Redesigning a nanobody against a bacterial zinc uptake regulator, variant by variant

The target is the zinc uptake regulator from unclassified Candidatus Tokpelaia, possibly just one domain of it. Proteins of this family sense zinc and repress zinc-uptake genes when the metal is plentiful.

Target sequence: MKLTSKQDSVLSLLLQEKKTLSAYTILERLRHQGFRAPLQVYRVLDKLIELGLVHRLESMNSFIACSYPQFENHTLIAFTICKHCENITEFHNKILNEELNKYMQTIHFQEEGTKLEIRGTCALCQKRQVIS

The binder is a nanobody, numbered sequentially along the chain shown rather than by an antibody scheme.

Starting design: QVQLQESGGGLVQPGGSLRLSCAASGRIVDILLSSWFRQAPGKEREFVATAYWSGDSTFYADSVQGRFTVSRDNAKNTVYLQMNSLKPEDTAVYYCAIRALLRDGTASQYWGQGTQVTVSS

In silico complex, binder last:
């Protein structure tokens, strides 16, 4: 069972754009490929997320293709979001993940997944602020 | 059962090139993405590159951008890592990993055993 044509279309769009897209933007872009309603887009996105190919950014209610595939269970999924240019960077930090897991153990909390979204100003935008 | 076989590692001079291969065998419906990782002695395993089998999109770590290239041969279920302009700091065990689509519609992750790359200064 391969990815369906609709699943491939959504994934390819997200990979090509290299930025987050909302479900409504995805629908608009792919309407001519048989997408007619937001529910169809959400079903495809849910499957792509289940397969670990797409991430949902909760703070932006939008979706981005996975750049750092997670091959370990209970892995921290982390992003920086520049508030000026909206550049999004997925990152992985094993030490941070391990420290978080240690703390969960001390409070006896059974963690089932962690998503970290950090808003701020990227290096390029910081340079632009200093110059101006 | 899915198995990954890495090959192509070895000793190379700085500035040289190597091509690593990772062949997948077993009961796979499809390979969704593949990644390369490396681990130098005494250091944490780090990400090197990812390739999607759909859409031909690739992602690289900053330290290898412009020097390394991921490619694939879908007919052979094989992923390649072309490493150019090698530096002593590229010395590591390189691991291949895949996310494979299974018959029940779920995905599973698989790792190779690693291949040594040594760049002598």
């Amino acid at each position: 069972m391969k990815l369906t044509s609709k699943q491939d279309s959504v994934l390819s769009l997200l990979l090509q754009e290299k930025k987050t897209l909302s479900a409504y933007t995805i629908l608009e872009r792919l309407r001519h490929q048989g997408f007619r309603a937001p529910l169809q887009v959400y079903r495809v996105l849910d499957k792509l997320i289940e397969l670990g190919l797409v991430h949902r950014l909760e703070s932006m209610n939008s979706f981005i293709a996975c750049s750092y595939p997670q091959f370990e269970n209970h892995t921290l999924i982390a992003f920086t979001i520049c508030k000026h240019c909206e550049n999004i960077t997925e990152f992985h930090n094993k030490i941070l993940n391990e420290e978080l897991n240690k703390y969960m153990q001390t409070i006896h909390f059974q963690e089932e997944g962690t998503k970290l979204e950090i808003r701020g100003t990227c290096a390029l935008c910081q340079k632009r602020q200093v110059i101006s | 059962q899915v198995q990954l076989q890495e090959s192509g590692g070895g000793l190379v001079q700085p500035g040289g090139s190597l091509r690593l291969s990772c062949a997948a065998s077993g009961r796979i419906v499809d390979i969704l993405l593949s990644s390369w990782f490396r681990q130098a002695p005494g250091k944490e395993r780090e990400f090197v590159a990812t390739a999607y089998w759909s859409g031909d999109s690739t992602f690289y770590a900053d330290s290898v951008q412009g020097r390394f290239t991921v490619s694939r041969d879908n007919a052979k279920n094989t992923v390649y890592l072309q490493m150019n302009s090698l530096k002593p700091e590229d010395t590591a065990v390189y691991y291949c990993a895949i996310r494979a689509l299974l018959r029940d519609g779920t995905a599973s992750q698989y790792w190779g055993q690693g291949t040594q790359v040594t760049v002598s200064s």

Everything below, structures and binding effects alike, was computed, not measured, and any of it could be mistaken.

In the starting model, all three CDRs and some framework residues met the target. Binder Leu32 and Leu33 (CDR1) lay against target Leu3, Leu51, Leu53, Pro69 and Phe71. In CDR2, Tyr52 and Phe59 covered Leu11 and Leu15 of a target helix, while Ser54 hydrogen-bonded to Asp8. In CDR3, the Arg99 side chain hydrogen-bonded to the target backbone at Gly52 and Gln70. Target Phe71 was surrounded by binder Ser35, Phe37, Ala97, Gln109 and Trp111. At the edge, framework Glu44 formed a salt bridge with target Lys94.

Each variant below is compared with the template, meaning the best design so far.

1. With F59G/L101W made together, binding to the target would probably be badly compromised, so the template stayed as it was. Phe59 (CDR2) had packed on target Leu15 and Ser67, and Leu101 (CDR3) had lightly touched Met1, Lys2, Leu3 and Leu51. The variant gave no trustworthy placement, so there are no new contacts to read. Glycine has no side chain to replace the Phe59 ring, which may have contributed, but the pair can't be separated.

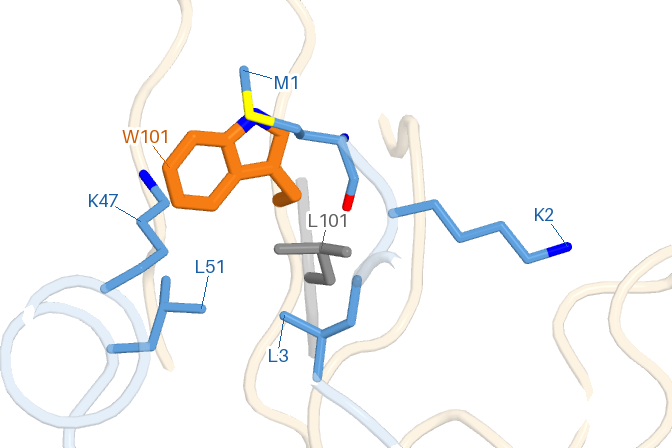
L101W in close-up, with the old side chain gray, the new one orange and target residues Met1, Lys2, Leu3, Lys47 and Leu51 blue. Each close-up shows one of several predicted models, with close polar atoms joined by dashes; the description keeps to bonds found in a majority of the models.

2. With R99P/L101W in place, the target was predicted to be engaged much worse than by the template, which was kept. Both positions are in CDR3. The Arg99 side chain had hydrogen-bonded to the backbone of target Gly52 and Gln70; Leu101 had its light contacts near the target's N-terminus. Again the model was too uncertain to show what replaced them. Proline cannot make arginine's side-chain hydrogen bonds, a plausible part of the loss, though the tryptophan may share the blame.

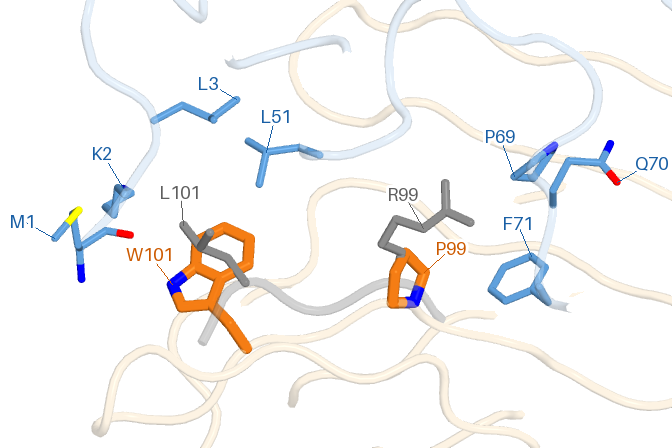
R99P and L101W laid onto the earlier design's pose, near target Met1, Lys2, Leu3, Leu51, Pro69, Gln70 and Phe71.

3. Within the binder, the F59L/R99F change was predicted to decrease affinity for the target by a large margin, and the template did not move. Leucine kept position 59 greasy but dropped the aromatic ring; phenylalanine at 99 removed a charged side chain that had bonded to the target backbone. No reliable pose came out, so the new contacts are unknown. Losing arginine's polar reach is a reasonable suspect, but neither replacement was tested alone.

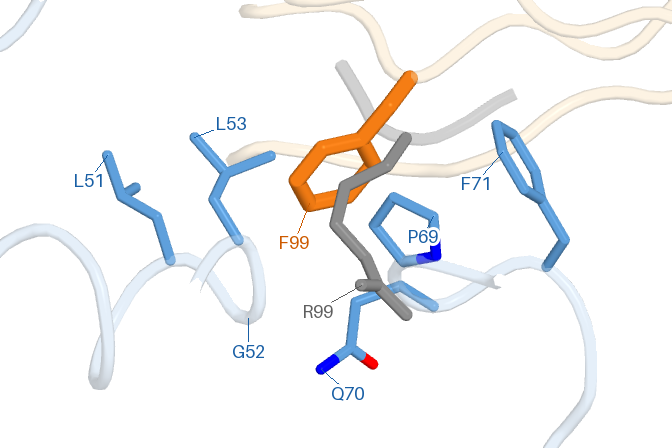
R99F in close-up, with target Leu51, Gly52, Leu53, Pro69, Gln70 and Phe71.

4. If S54T/S57A were made, binding of this binder to the target would probably be improved, and both CDR2 replacements were carried forward. Thr54 kept the hydrogen bond that Ser54 had made to target Asp8, and Ala57 still packed on Leu15, as Ser57 had. With the contacts essentially unchanged, the gain is hard to pin down. One possibility is that alanine, lacking the hydroxyl, suits a leucine neighbor better than serine does.

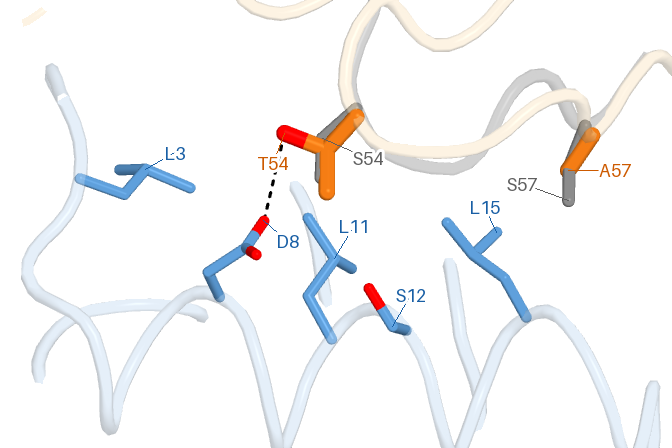
S54T and S57A in close-up, with target Leu3, Asp8, Leu11, Ser12 and Leu15.

5. With V29D/D30G in place, the target was predicted to be engaged better than by the template, so this CDR1 pair was adopted too. Before, Val29 brushed target Lys2 and Asp30 brushed Lys2 and Leu3; afterwards, Asp29 and Gly30 each only grazed Met1. Elsewhere, Thr54 gained packing on Ser12 and Leu101 on Leu3, while Tyr52 lost a hydrogen bond to the Leu53 backbone. The firmer Leu101 contact may have helped, but the two replacements can't be credited separately.

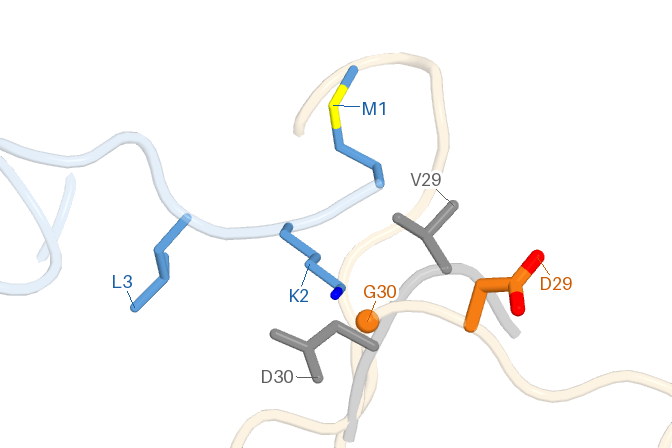
V29D and D30G in close-up, with target Met1, Lys2 and Leu3.

6. Within the binder, the L33D/G105V change was predicted to decrease affinity for the target severely; the template stood. Leu33 (CDR1) had packed on target Leu53, Pro69 and Phe71, and Asp33 only skimmed the same three. In CDR3, Val105 kept the backbone hydrogen bond to target Lys47 that Gly105 had made. A charged aspartate is a poor match for a greasy patch, so L33D looks the likelier culprit, though G105V was not cleared.

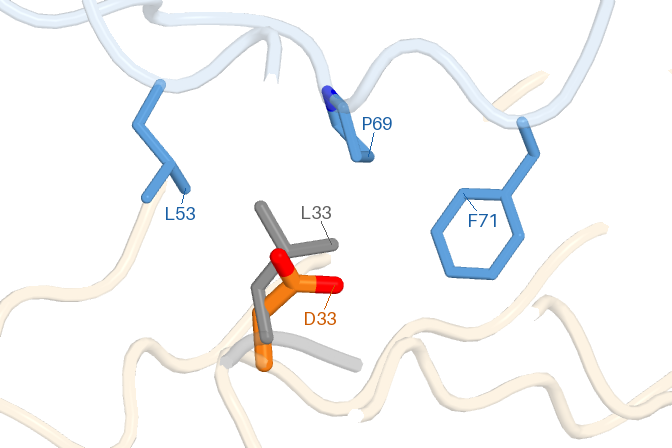
L33D in close-up, with target Leu53, Pro69 and Phe71.

7. If A97S/L101T were made, binding would probably be badly compromised, and neither CDR3 replacement was kept. Ala97 had packed on target Phe71; Ser97 held no steady contact. Leu101 had by now settled against Met1, Lys2, Leu3 and Leu51, whereas Thr101 kept only Met1, adding a hydrogen bond to its backbone. Binder Leu33 and Ser35 also lost their packing on Phe71. The shorter, more polar threonine probably filled the greasy site less well, but the serine may have hurt as well.

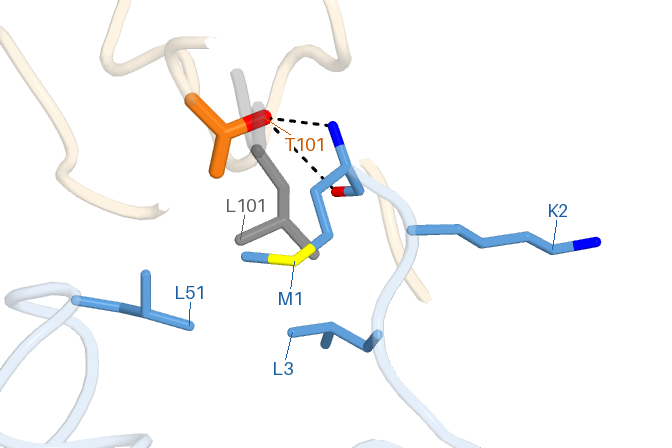
L101T in close-up, with target Met1, Lys2, Leu3 and Leu51.

8. With I98W in place, the target was predicted to be engaged better than by the template, and this single CDR3 replacement was carried forward. Oddly, the contacts don't say why. Ile98 had only grazed target Phe71, and so did the much larger Trp98. The one other listed change was a loss, Thr54 no longer packing on Ser12. The benefit belongs to I98W, but its cause remains open.

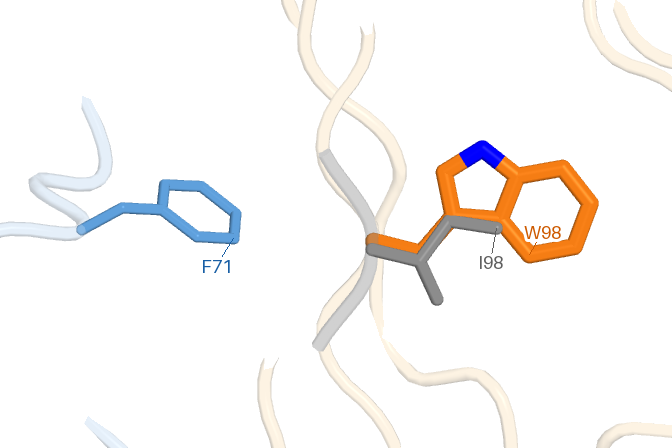
I98W in close-up, with target Phe71.

9. Within the binder, the Q109D change was not predicted to alter affinity for the target, so the template was retained. Gln109 (CDR3) had packed on target Phe71 and hydrogen-bonded to its backbone; the shorter Asp109 kept the packing but not the bond. Tyr52 regained a hydrogen bond to the Leu53 backbone while Arg99 lost one to Gly52. These gains and losses may roughly have cancelled.

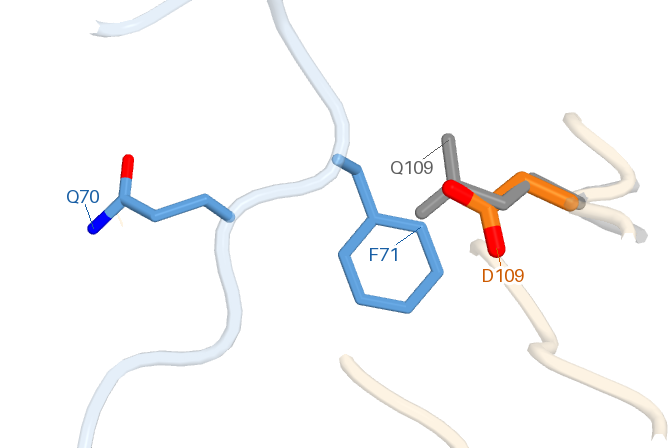
Q109D in close-up, with target Gln70 and Phe71.

10. If R103D were made, binding would probably be untouched, and the template stayed. Position 103, in CDR3, only brushed target Met1, both as arginine and as aspartate. Neighboring Leu101 gained a backbone-to-backbone hydrogen bond with Met1, without a predicted benefit. Even a full charge reversal seems to matter little where the side chain has so little contact.

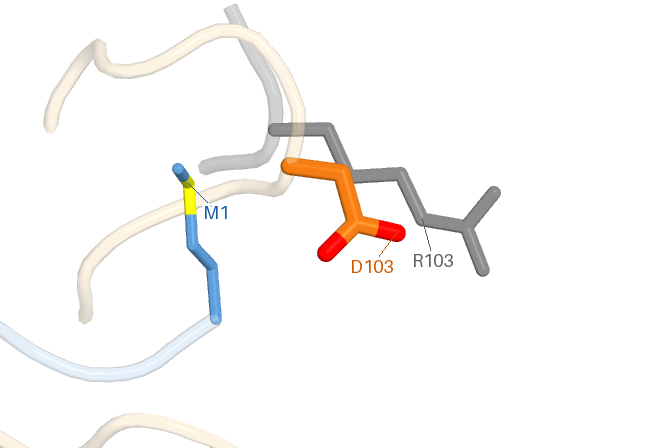
R103D in close-up, with target Met1.

11. With Y52W/F59H in place, the target was predicted to be engaged far worse than by the template, which was kept. In CDR2, Tyr52 had packed on target Leu11 and Leu15 and hydrogen-bonded to the Cys66 backbone. Trp52 kept both leucines and added Leu53, but lost that bond. His59 stayed on Ser67 and let go of Leu15. Histidine is more polar than phenylalanine, a weaker match for leucine, yet either replacement could have done the damage.

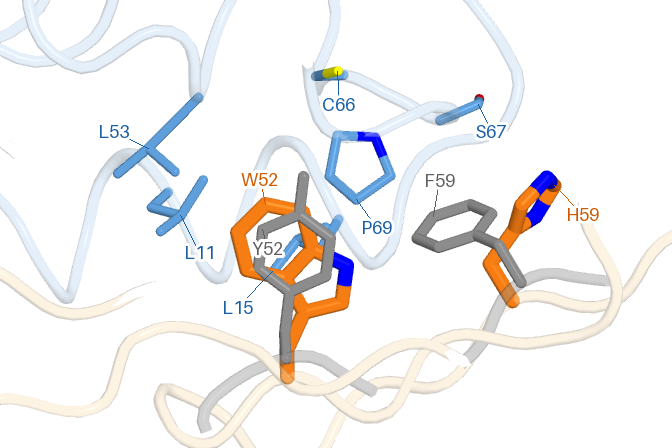
Y52W and F59H in close-up, with target Leu11, Leu15, Leu53, Cys66, Ser67 and Pro69.

12. Within the binder, the D56G change was not predicted to alter affinity for the target, and the template carried on unchanged. Asp56 is in CDR2 but had no steady contact with the target, and Gly56 had none either. Removing a charged side chain that touches nothing would be expected to cost little.

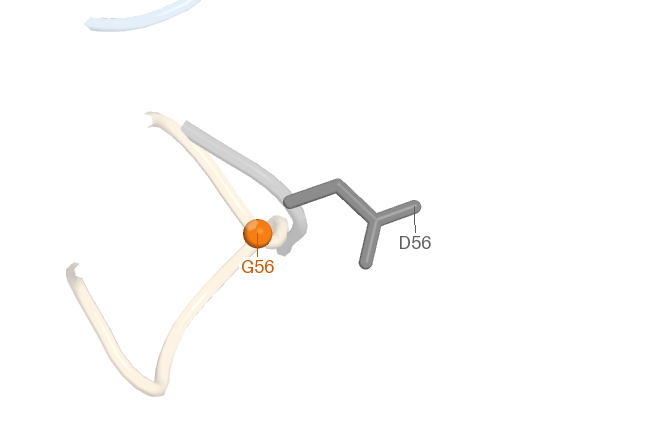
D56G in close-up, with no target residue near enough to be drawn.

13. If G55A were made, binding would probably be compromised, so the glycine was kept. Gly55 (CDR2) had no steady target contact, while Ala55 grazed Ser12 and Leu15. Meanwhile, Leu32 and Leu33 lost packing on target Leu53, and Leu33 also left Phe71. New contacts from Phe37 and Phe47 to Gln70, and from Tyr52 to Pro69, did not make up for it. Even a methyl group may be too much bulk here.

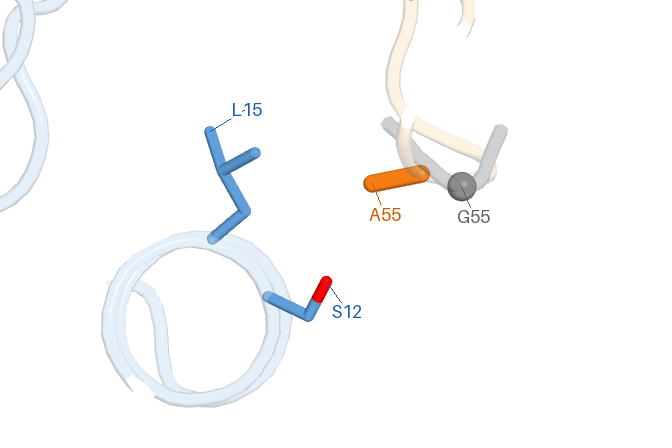
G55A in close-up, with target Ser12 and Leu15.

14. With T54Q/L101F in place, the target was predicted to be engaged worse than by the template, and neither replacement was kept. Gln54 (CDR2) gave up the hydrogen bond to target Asp8 and packed on Leu3 instead. Phe101 (CDR3) touched the same four residues as Leu101: Met1, Lys2, Leu3 and Leu51. Arg99 also lost a hydrogen bond to the Leu51 backbone. The missing Asp8 bond is a fair suspect, but the pair leaves it unproven.

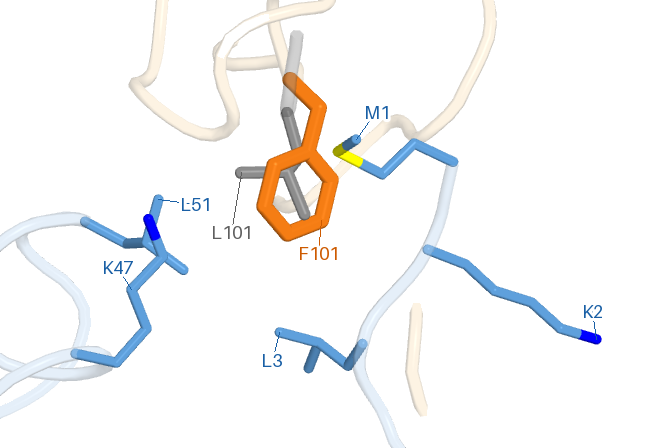
L101F in close-up, with target Met1, Lys2, Leu3, Lys47 and Leu51.

15. Within the binder, the T54S change was not predicted to alter affinity for the target, so Thr54 stayed in the template. Ser54 kept the hydrogen bond to target Asp8 and added one to Ser12. Both side chains carry a hydroxyl, which may be what counts at this spot; the extra bond brought no predicted gain.

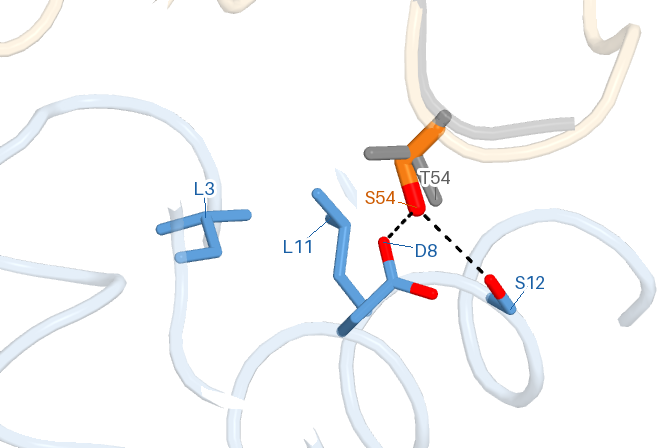
T54S in close-up, with target Leu3, Asp8, Leu11 and Ser12.

16. If W98I/R99K were made, binding would probably be compromised, and the template was left alone. W98I simply undid the earlier I98W gain, so some loss was to be expected from that alone. Arg99 had hydrogen-bonded to the backbone of Leu51, Gly52 and Gln70 and packed on Phe71; Lys99 kept only the Leu51 bond. Lysine preserves the charge but has fewer hydrogen-bonding groups, so it may have added to the loss.

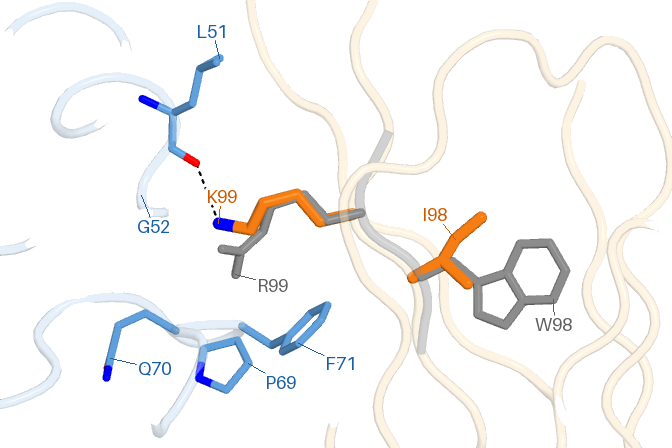
W98I and R99K in close-up, with target Leu51, Gly52, Pro69, Gln70 and Phe71.

17. With S35D in place, the target was predicted to be engaged far worse than by the template, and Ser35 was kept. This CDR1 serine had packed on target Phe71; Asp35 merely grazed Pro69. Leu33 and Ala97 lost their packing on Phe71 as well, and Gln109 its hydrogen bond there. A larger, charged side chain probably fits badly in this tight aromatic pocket, and here no second replacement clouds the reading.

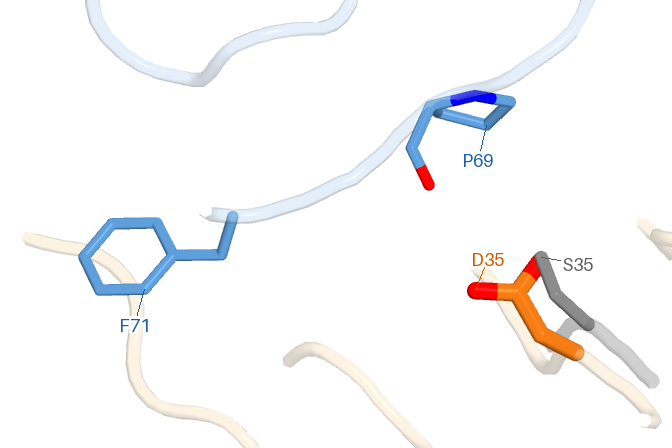
S35D in close-up, with target Pro69 and Phe71.

The best design overall was therefore the one reached with I98W. It carries V29D, D30G, S54T, S57A and I98W, and is predicted to bind far better than the starting nanobody.

Final design: QVQLQESGGGLVQPGGSLRLSCAASGRIDGILLSSWFRQAPGKEREFVATAYWTGDATFYADSVQGRFTVSRDNAKNTVYLQMNSLKPEDTAVYYCAWRALLRDGTASQYWGQGTQVTVSS

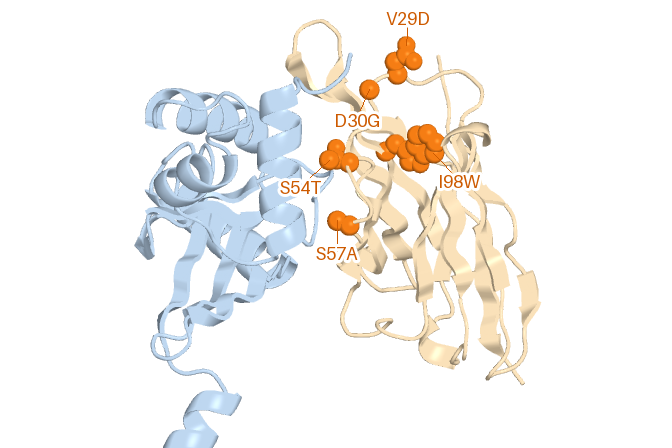
The whole final complex, target pale blue and binder pale orange, with the side chains that differ from the start as orange spheres.

What does this target want from a binder? The predictions favor greasy side chains at 33 and 101, facing Leu53, Pro69 and Phe71 and the Met1 to Leu3 stretch respectively. They also favor phenylalanine at 59, tyrosine at 52 and arginine at 99, whose side chain reaches the target backbone. Every replacement at these five positions scored worse, but always as part of a pair, so the individual costs are uncertain.

The single replacements speak more clearly. Position 35 should stay small and uncharged beside Phe71, and 55 should stay glycine. Tryptophan at 98 is favored for reasons the contacts don't show. At 54, serine and threonine look interchangeable, and both bond to Asp8. Positions 56, 103 and 109 tolerated the changes tried, so they offer room for other goals. Asp29 with Gly30, and Thr54 with Ala57, are best kept as pairs, since neither pair's gain was traced to one member. Above all, avoid putting a charge into the packed center around Phe71 without testing it alone: aspartate was tolerated at 109, but not at 35.